The target, a fibronectin type-III domain-containing protein from Jejuia pallidilutea, has this sequence: MIFEWEASEIAESYTVFVTNLVDGTSIQQDSNEDKIGIVLDRATPYAWYVVSKRGTVTAESETWKFYNSGPGVETHAPFPATINAPAMAASVNSGNVTLRWTGSDVDNDIASYDVYLGTNNNPDIHAADVTASALNVSVTSGTIYYWKIVTKDAVGNTSMSGIFQFRVL

The starting binder is an antibody Fv: VH: EVQLVQSGAEVKKPGASVKVSCKASGYTFTDHPMSWVRQAPGQRLEWMGYIFIKTGHTKYNEKFTGRVTITRDTSASTAYMELSSLRSEDTAVYYCARDGEDDGGDTIGIFAYWGQGTLVTVSS VL: DIQMTQSPSSLSASVGDRVTITCRASQDTYQVLNWYQQKPGKAPKLLLYYDDELASGVPSRFSGSGSGTDYTLTISSLQPEDFATYFCQQPYSGPLTFGGGTKVEIK

Predicted complex (target, then binder):
Amino acid sequence: MIFEWEASEIAESYTVFVTNLVDGTSIQQDSNEDKIGIVLDRATPYAWYVVSKRGTVTAESETWKFYNSGPGVETHAPFPATINAPAMAASVNSGNVTLRWTGSDVDNDIASYDVYLGTNNNPDIHAADVTASALNVSVTSGTIYYWKIVTKDAVGNTSMSGIFQFRVL
Amino acid sequence: EVQLVQSGAEVKKPGASVKVSCKASGYTFTDHPMSWVRQAPGQRLEWMGYIFIKTGHTKYNEKFTGRVTITRDTSASTAYMELSSLRSEDTAVYYCARDGEDDGGDTIGIFAYWGQGTLVTVSS
Amino acid sequence: DIQMTQSPSSLSASVGDRVTITCRASQDTYQVLNWYQQKPGKAPKLLLYYDDELASGVPSRFSGSGSGTDYTLTISSLQPEDFATYFCQQPYSGPLTFGGGTKVEIK
């Protein structure tokens, strides 16, 4: 994959950051030019940005997302779900809380989600093959919950959200 | 304005097949799945399956396994449902239905937009 | 498959009445439940999704409540245009399933 960006007149060098959105692994590479080639996994969504440098001064670009399809690939993994509610580290009332998220996919073929929810920071599956993008769950006062969403498309590709947490009052 | 316009009513004999069309307008056809739902006279709505328009992948209710085929033609913004080996109990109104609301409705199973329905009568 | 059971199957009411329709799922749907209105010869119209979320253009006299397996559609003051059949539908997991309907008739 060739990455290209607009050169800065004052920049002496660049660092390109590339993140695999399926497994969260990152690649960081330096360049003295306004482009760089990086070998990426096929059929995988990526996010990237560039840091331009001059001495000790740096500036970050916006973050771009793309799908590295490669030759002969017709399907793409979904983007990680965006966690809408509860917000990271939010406090919520006891009794019930509605988990809300948004899935996206360049193929528009998200089939279902697996919802993980628990009281340790590596939560277990709570509900499998949910077709909705919301779920109301019972919660216990004085407890911190951790949760994440695994998004699944029609052909079996998956992606994971980050792990979010909330505290029940 | 989102519109789903279906083909006209059909009369069929047992053992025949029927193919109902659903032409979409007012939105990007490839951005939303299309479901097919039927309703026999005086009966509940029955989900038959859906198609992901962009990829062509389908999921069917196992009740109809082997008899239903859902397809689309993206250049014509049209989805199709074909039901084979028709029986008298297949007499129903057949609807196409699109998921989601206009403002970022991205969830499966919320049928905000429906076609007008196509009556299929199976009689011997 | 998640079975949806509505009650009553029909009811008679007058304009201005408060109407309550219930839907029971065969298992917890976690407040992931939709309601539709259908008039004779017409396609269903979405009223509520995810229990209490009002669909675009739907009057506020329609409301939803419930949890677990039991859900209720309420019409706070019945209007002449509300005489129709009402269906619940679960979008929680496949296959997507609908209730048998409740017909609301003029008294």

The prefixes H: and L: mark its heavy and light chains, each numbered sequentially, and unprefixed residues belong to the target. All structures and effects on binding here are computed, not measured.

The site has two main parts. The heavy chain's CDR-H2 loop meets target residues Val106 to Ala111, plus Ala154 and Val155. The light chain lies along Val130 to Asn136 and forms a salt bridge from L:Glu53 to Arg100.

## Round 1: L:Y30G and L:L96I

L:Tyr30, in CDR-L1, rests against Leu135 and pairs backbones with Asn136. L:Leu96, in CDR-L3, only grazes Thr131.

This variant's engagement with the target likely fades, so the starting design remains the working design. No reliable pose emerges to inspect. Glycine may cost both packing and loop rigidity, but the second swap could also contribute.

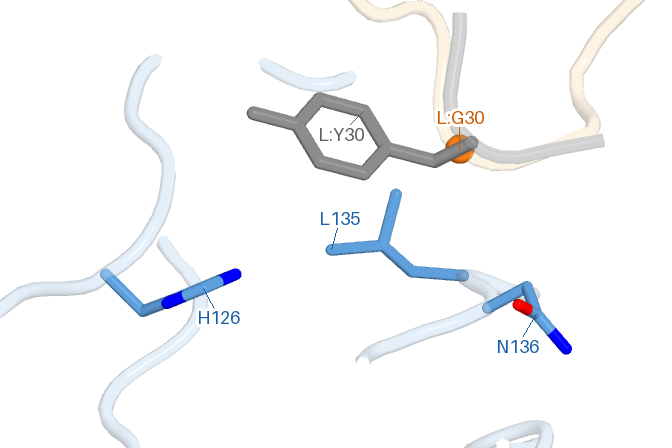
L:Y30G near His126, Leu135 and Asn136, with the old side chain gray, the new residue orange and target residues blue, as in all close-ups. The close-ups each come from a single predicted structure, whose polar contacts are dashed; the text follows the consensus of the predictions, so the two can differ.

## Round 2: H:D102Y and L:P91F

H:Asp102, in CDR-H3, has no lasting target contact. L:Pro91, in CDR-L3, hydrogen-bonds to Thr131 through its backbone.

The predicted consequence for complex formation is a large gain, and both swaps enter the working design. H:Tyr102 makes no stable contact, while L:Phe91 keeps the bond and covers Ala132. H:Asp106 reaches Gly103, and H:Ile108 gains backbone hydrogen bonds to Thr131, although L:Tyr92 and L:Gln31 lose hydrogen bonds. The ring plausibly fills space over the small alanine and helps seat CDR-H3, but neither swap is tested alone.

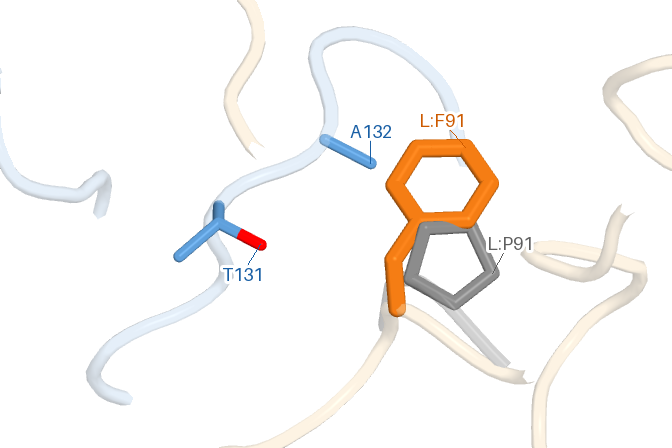
L:P91F beside Thr131 and Ala132, with the old binder laid onto the new pose.

## Round 3: H:H57Y and H:T58R

In CDR-H2, H:His57 lies against Ala154 and Val155, while H:Thr58 has no regular partner.

The model says these swaps weaken the interface, and they are dropped. H:Tyr57 keeps only Ala154, H:Arg58 finds no partner, and H:Phe52 loses Ala111. The larger ring may fit this patch less well.

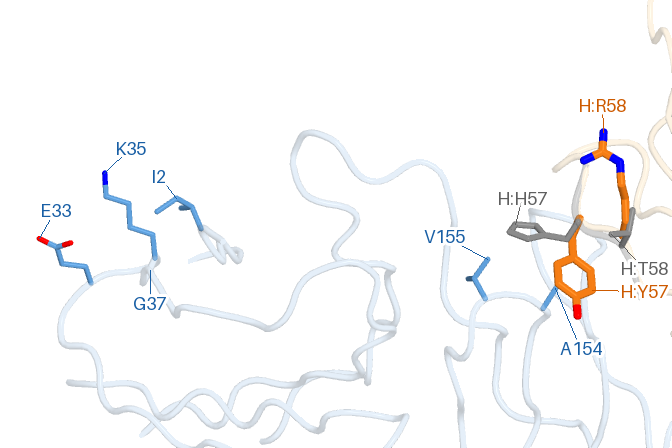
H:H57Y and H:T58R, with target residues including Ala154 and Val155.

## Round 4: L:Y92L and L:L96F

In CDR-L3, L:Tyr92 now touches Ala127, Val130 and Leu135. L:Leu96 makes no consistent contact.

Engagement likely intensifies, and both swaps are kept. L:Leu92 packs against Val130 alone but regains backbone hydrogen bonds to Thr131. L:Phe96 packs against Thr131 as H:Ile108 loses that packing, and L:Tyr30 adds His126 and Val137. The longer reach of L:Phe96 and a resettled backbone could each help.

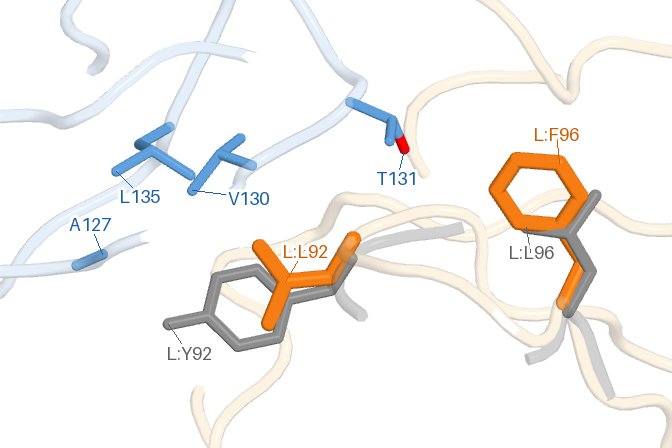
L:Y92L and L:L96F with Ala127, Val130, Thr131 and Leu135.

## Round 5: H:Y50F and H:F52L

In CDR-H2, H:Tyr50 just brushes Ala111, while H:Phe52 spans Asp109, Ile110, Ala111 and Ala154.

For complex formation, the prediction is a loss, so neither swap stays. H:Phe50 has no lasting contact, and H:Leu52 retains only Asp109. H:Lys54, H:Thr55 and H:Asp106 also lose contacts. A broad, flat ring probably bridges these target residues better than a branched leucine.

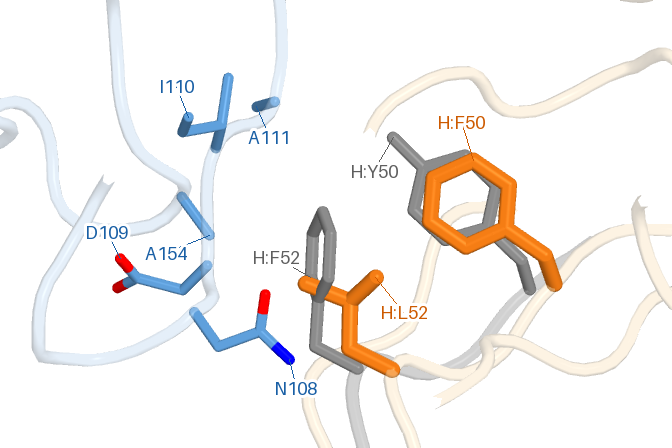
H:F52L and H:Y50F facing Asn108 to Ala111 and Ala154.

## Round 6: H:D106N and L:L92T

H:Asp106, in CDR-H3, touches Gly103 and hydrogen-bonds to its backbone, while its own backbone bonds to Tyr113. L:Leu92 has its Val130 packing and Thr131 bonds.

The model leaves the interface about as strong, and the working design stands. H:Asn106 trades the Gly103 bond for packing against Ile110. L:Thr92 loses Val130 and one Thr131 bond but keeps the backbone pairing. Small gains and losses may cancel.

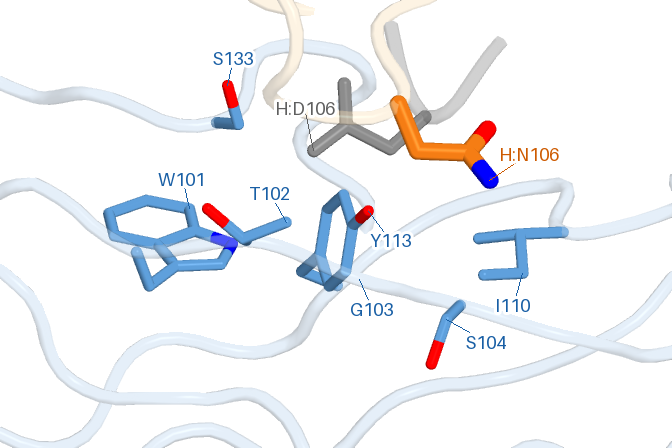
H:D106N among target residues including Gly103, Ile110 and Tyr113.

## Round 7: H:I110L and L:S93R

H:Ile110, in CDR-H3, makes no steady contact. L:Ser93, in CDR-L3, skims Asp129 and Thr131.

This variant likely engages the target more strongly and becomes the working design. L:Arg93 hydrogen-bonds to the backbone of Ala128, which suits a long hydrogen-bond donor. No salt bridge to Asp129 appears. H:Leu110 has no stable contact, though an indirect contribution remains possible.

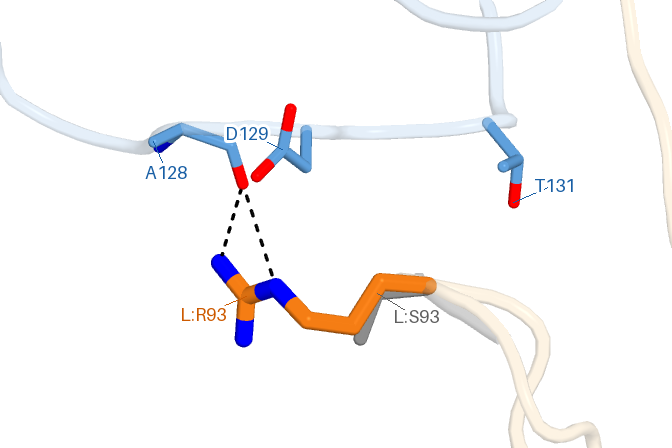
L:S93R near Ala128, Asp129 and Thr131.

## Round 8: H:I108F and L:Y50F

H:Ile108, in CDR-H3, packs against Ala111 and bonds to Thr131 through its backbone. L:Tyr50, in CDR-L2, covers Ala132 and Ala134 and hydrogen-bonds to the Ser133 backbone.

The computed consequence is a large loss, and both swaps are discarded. H:Phe108 keeps its bonds but shifts from Ala111 to Ile110 and Thr131. L:Phe50 still covers both alanines but lacks the hydroxyl to bond with Ser133. The missing bond, the bulkier H:Phe108 or both could be responsible.

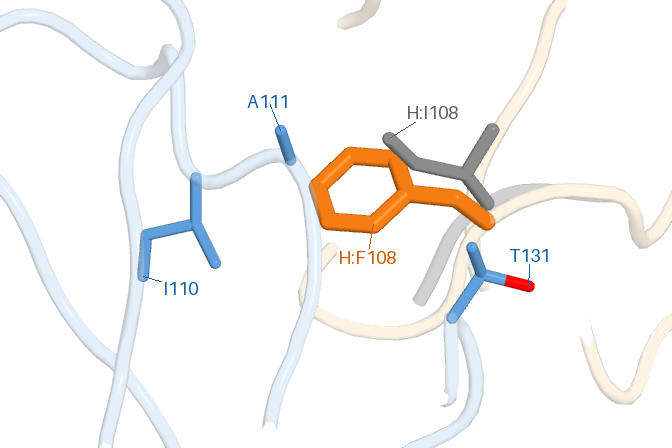
H:I108F with Ile110, Ala111 and Thr131.

## Round 9: H:K54N and L:F91T

H:Lys54, in CDR-H2, lies along Asp107 and Asn108 and bonds to the Val106 backbone. L:Phe91 covers Ala132 and bonds to Thr131.

According to the model, the interface weakens, so the working design is unchanged. The shorter H:Asn54 bonds to the Asp107 backbone instead and loses Asn108. L:Thr91 keeps its bond but uncovers Ala132, while H:Asp106 loses Gly103 and H:Ile108 loses one Thr131 bond. Removing either the ring or a positive charge beside an acidic loop could hurt.

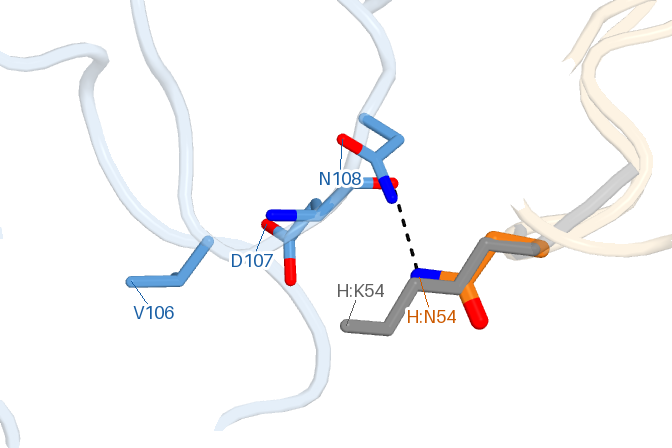
H:K54N beside Val106, Asp107 and Asn108.

## Round 10: H:T55D and H:G104R

H:Thr55, in CDR-H2, sits against Asp107 and Asp109. H:Gly104, in CDR-H3, has no regular contact.

Engagement likely remains steady, and the swaps are not adopted. H:Asp55 loses Asp107 and puts a negative charge close to Asp109, while H:Arg104 touches Thr102 and bonds to Ser133. The new contacts may offset the repulsion, or both effects may be small.

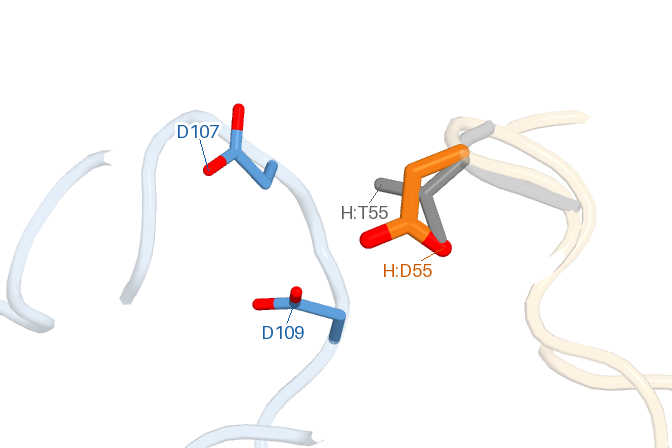
H:T55D next to Asp107 and Asp109.

## Round 11: L:V32I and L:Y50T

L:Val32, in CDR-L1, touches Ala132. L:Tyr50 again starts with its two alanines and its Ser133 bond.

The expected effect on complex formation is a large loss, and neither swap is kept. L:Ile32 adds Leu135, but L:Thr50 has no lasting contact, and the L:Glu53 salt bridge to Arg100 disappears. Threonine's hydroxyl is probably too close to the backbone to reach. Together with round 8, this suggests that the position needs both the length of the ring and its polar tip.

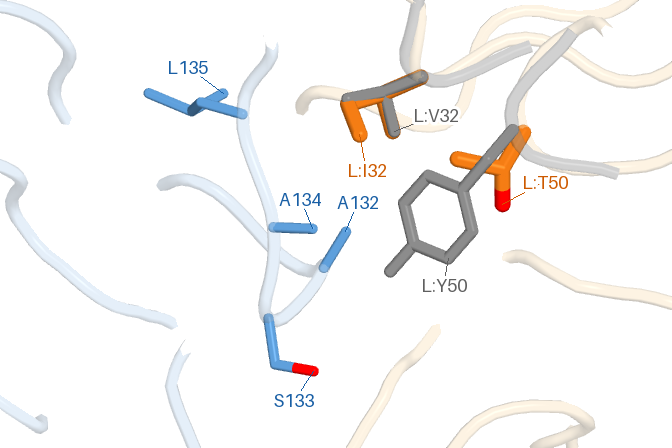
L:V32I and L:Y50T along Ala132 to Leu135.

## Round 12: H:T30V and L:F91L

H:Thr30, in CDR-H1, bonds to Asn108 through its backbone. L:Phe91 holds its Ala132 and Thr131 contacts.

The model has the interface weakening sharply, and the swaps are set aside. H:Val30 only grazes Asn108. L:Leu91 keeps its bond but misses Ala132, while H:Asp106 loses Gly103 and H:Ile108 loses its Thr131 bonds. The echo of round 9 suggests that the ring supports CDR-H3 in a way that hydrophobicity alone cannot.

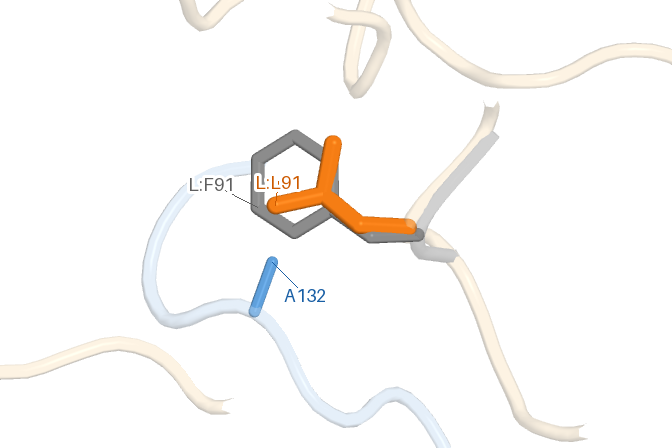
L:F91L beside Ala132.

## Round 13: H:E101I and H:D103N

In CDR-H3, H:Glu101 makes glancing contact with Ser133, and H:Asp103 has no consistent partner.

The variant's engagement likely holds level, so the working design stays. Neither new residue contacts the target steadily, although H:Asp106 and H:Thr107 gain contacts with Ser133. These two peripheral charges seem to matter little.

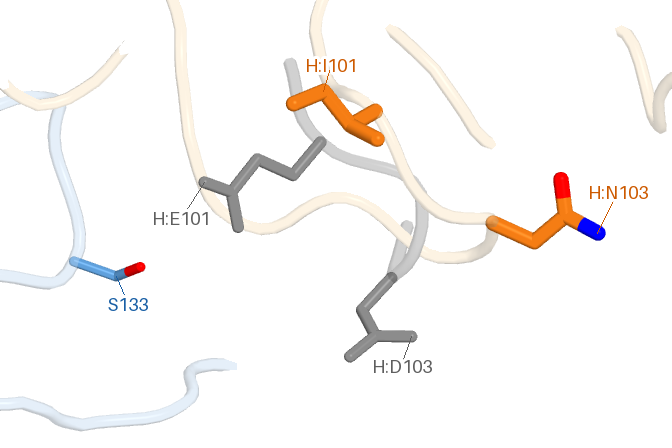
H:E101I and H:D103N near Ser133.

## Round 14: L:F91D and L:L92Y

L:Phe91 covers Ala132, L:Leu92 packs against Val130, and both backbones bond to Thr131.

The predicted result for the complex is a large loss, and both swaps are rejected. L:Tyr92 keeps its bonds and adds Ala127 and Leu135, while L:Gln31 regains its Asn136 bond. But L:Asp91 leaves Ala132, and H:Asp106 and H:Ile108 lose the same contacts as in round 12. Losing the ring is again the likely cause, perhaps worsened by placing a charge beside a nonpolar patch.

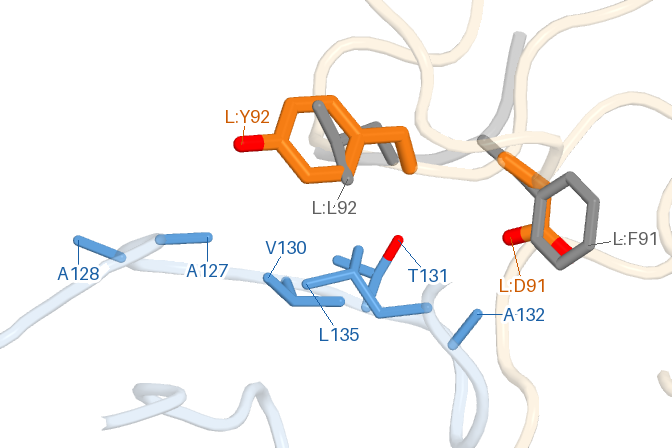
L:L92Y and L:F91D with target residues including Ala127, Val130, Thr131, Ala132 and Leu135.

## The final design

The best design is the one from round 7, carrying H:D102Y, H:I110L, L:P91F, L:Y92L, L:S93R and L:L96F. Its interface is modelled with confidence and predicted to be far stronger than the starting one.

Its sequence is: VH: EVQLVQSGAEVKKPGASVKVSCKASGYTFTDHPMSWVRQAPGQRLEWMGYIFIKTGHTKYNEKFTGRVTITRDTSASTAYMELSSLRSEDTAVYYCARDGEYDGGDTIGLFAYWGQGTLVTVSS VL: DIQMTQSPSSLSASVGDRVTITCRASQDTYQVLNWYQQKPGKAPKLLLYYDDELASGVPSRFSGSGSGTDYTLTISSLQPEDFATYFCQQFLRGPFTFGGGTKVEIK

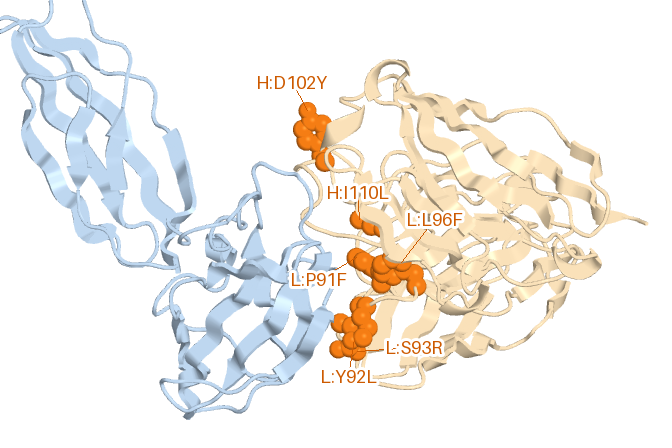
The whole final complex, with the target pale blue, the binder pale orange and side chains that differ from the start as orange spheres.

## What this target wants

Because the swaps come in pairs, each preference is an inference. The predictions favor a binder that grips Thr131 with backbone hydrogen bonds from L:Phe91, L:Leu92 and H:Ile108 and covers the nearby alanines with rings. The best-supported choices are phenylalanine at L:91, over Ala132, and tyrosine at L:50, with its hydroxyl reaching Ser133. Around this core, they favor L:Tyr30 along Leu135 to Val137, L:Phe96 against Thr131, a long donor at L:93 for Ala128, and L:Glu53 paired with Arg100.

On the heavy-chain side, they favor a broad ring at H:52 across Asp109 to Ala111, lysine at H:54 beside the acidic loop, and histidine at H:57 against Ala154 and Val155. H:101 and H:103 appear tolerant of change.

The swaps to avoid are those that shrink the rings at L:30, L:50, L:91 or H:52, remove the L:Tyr50 hydroxyl or put a charge at L:91. Extra bulk at H:57 or H:108 is also suspect.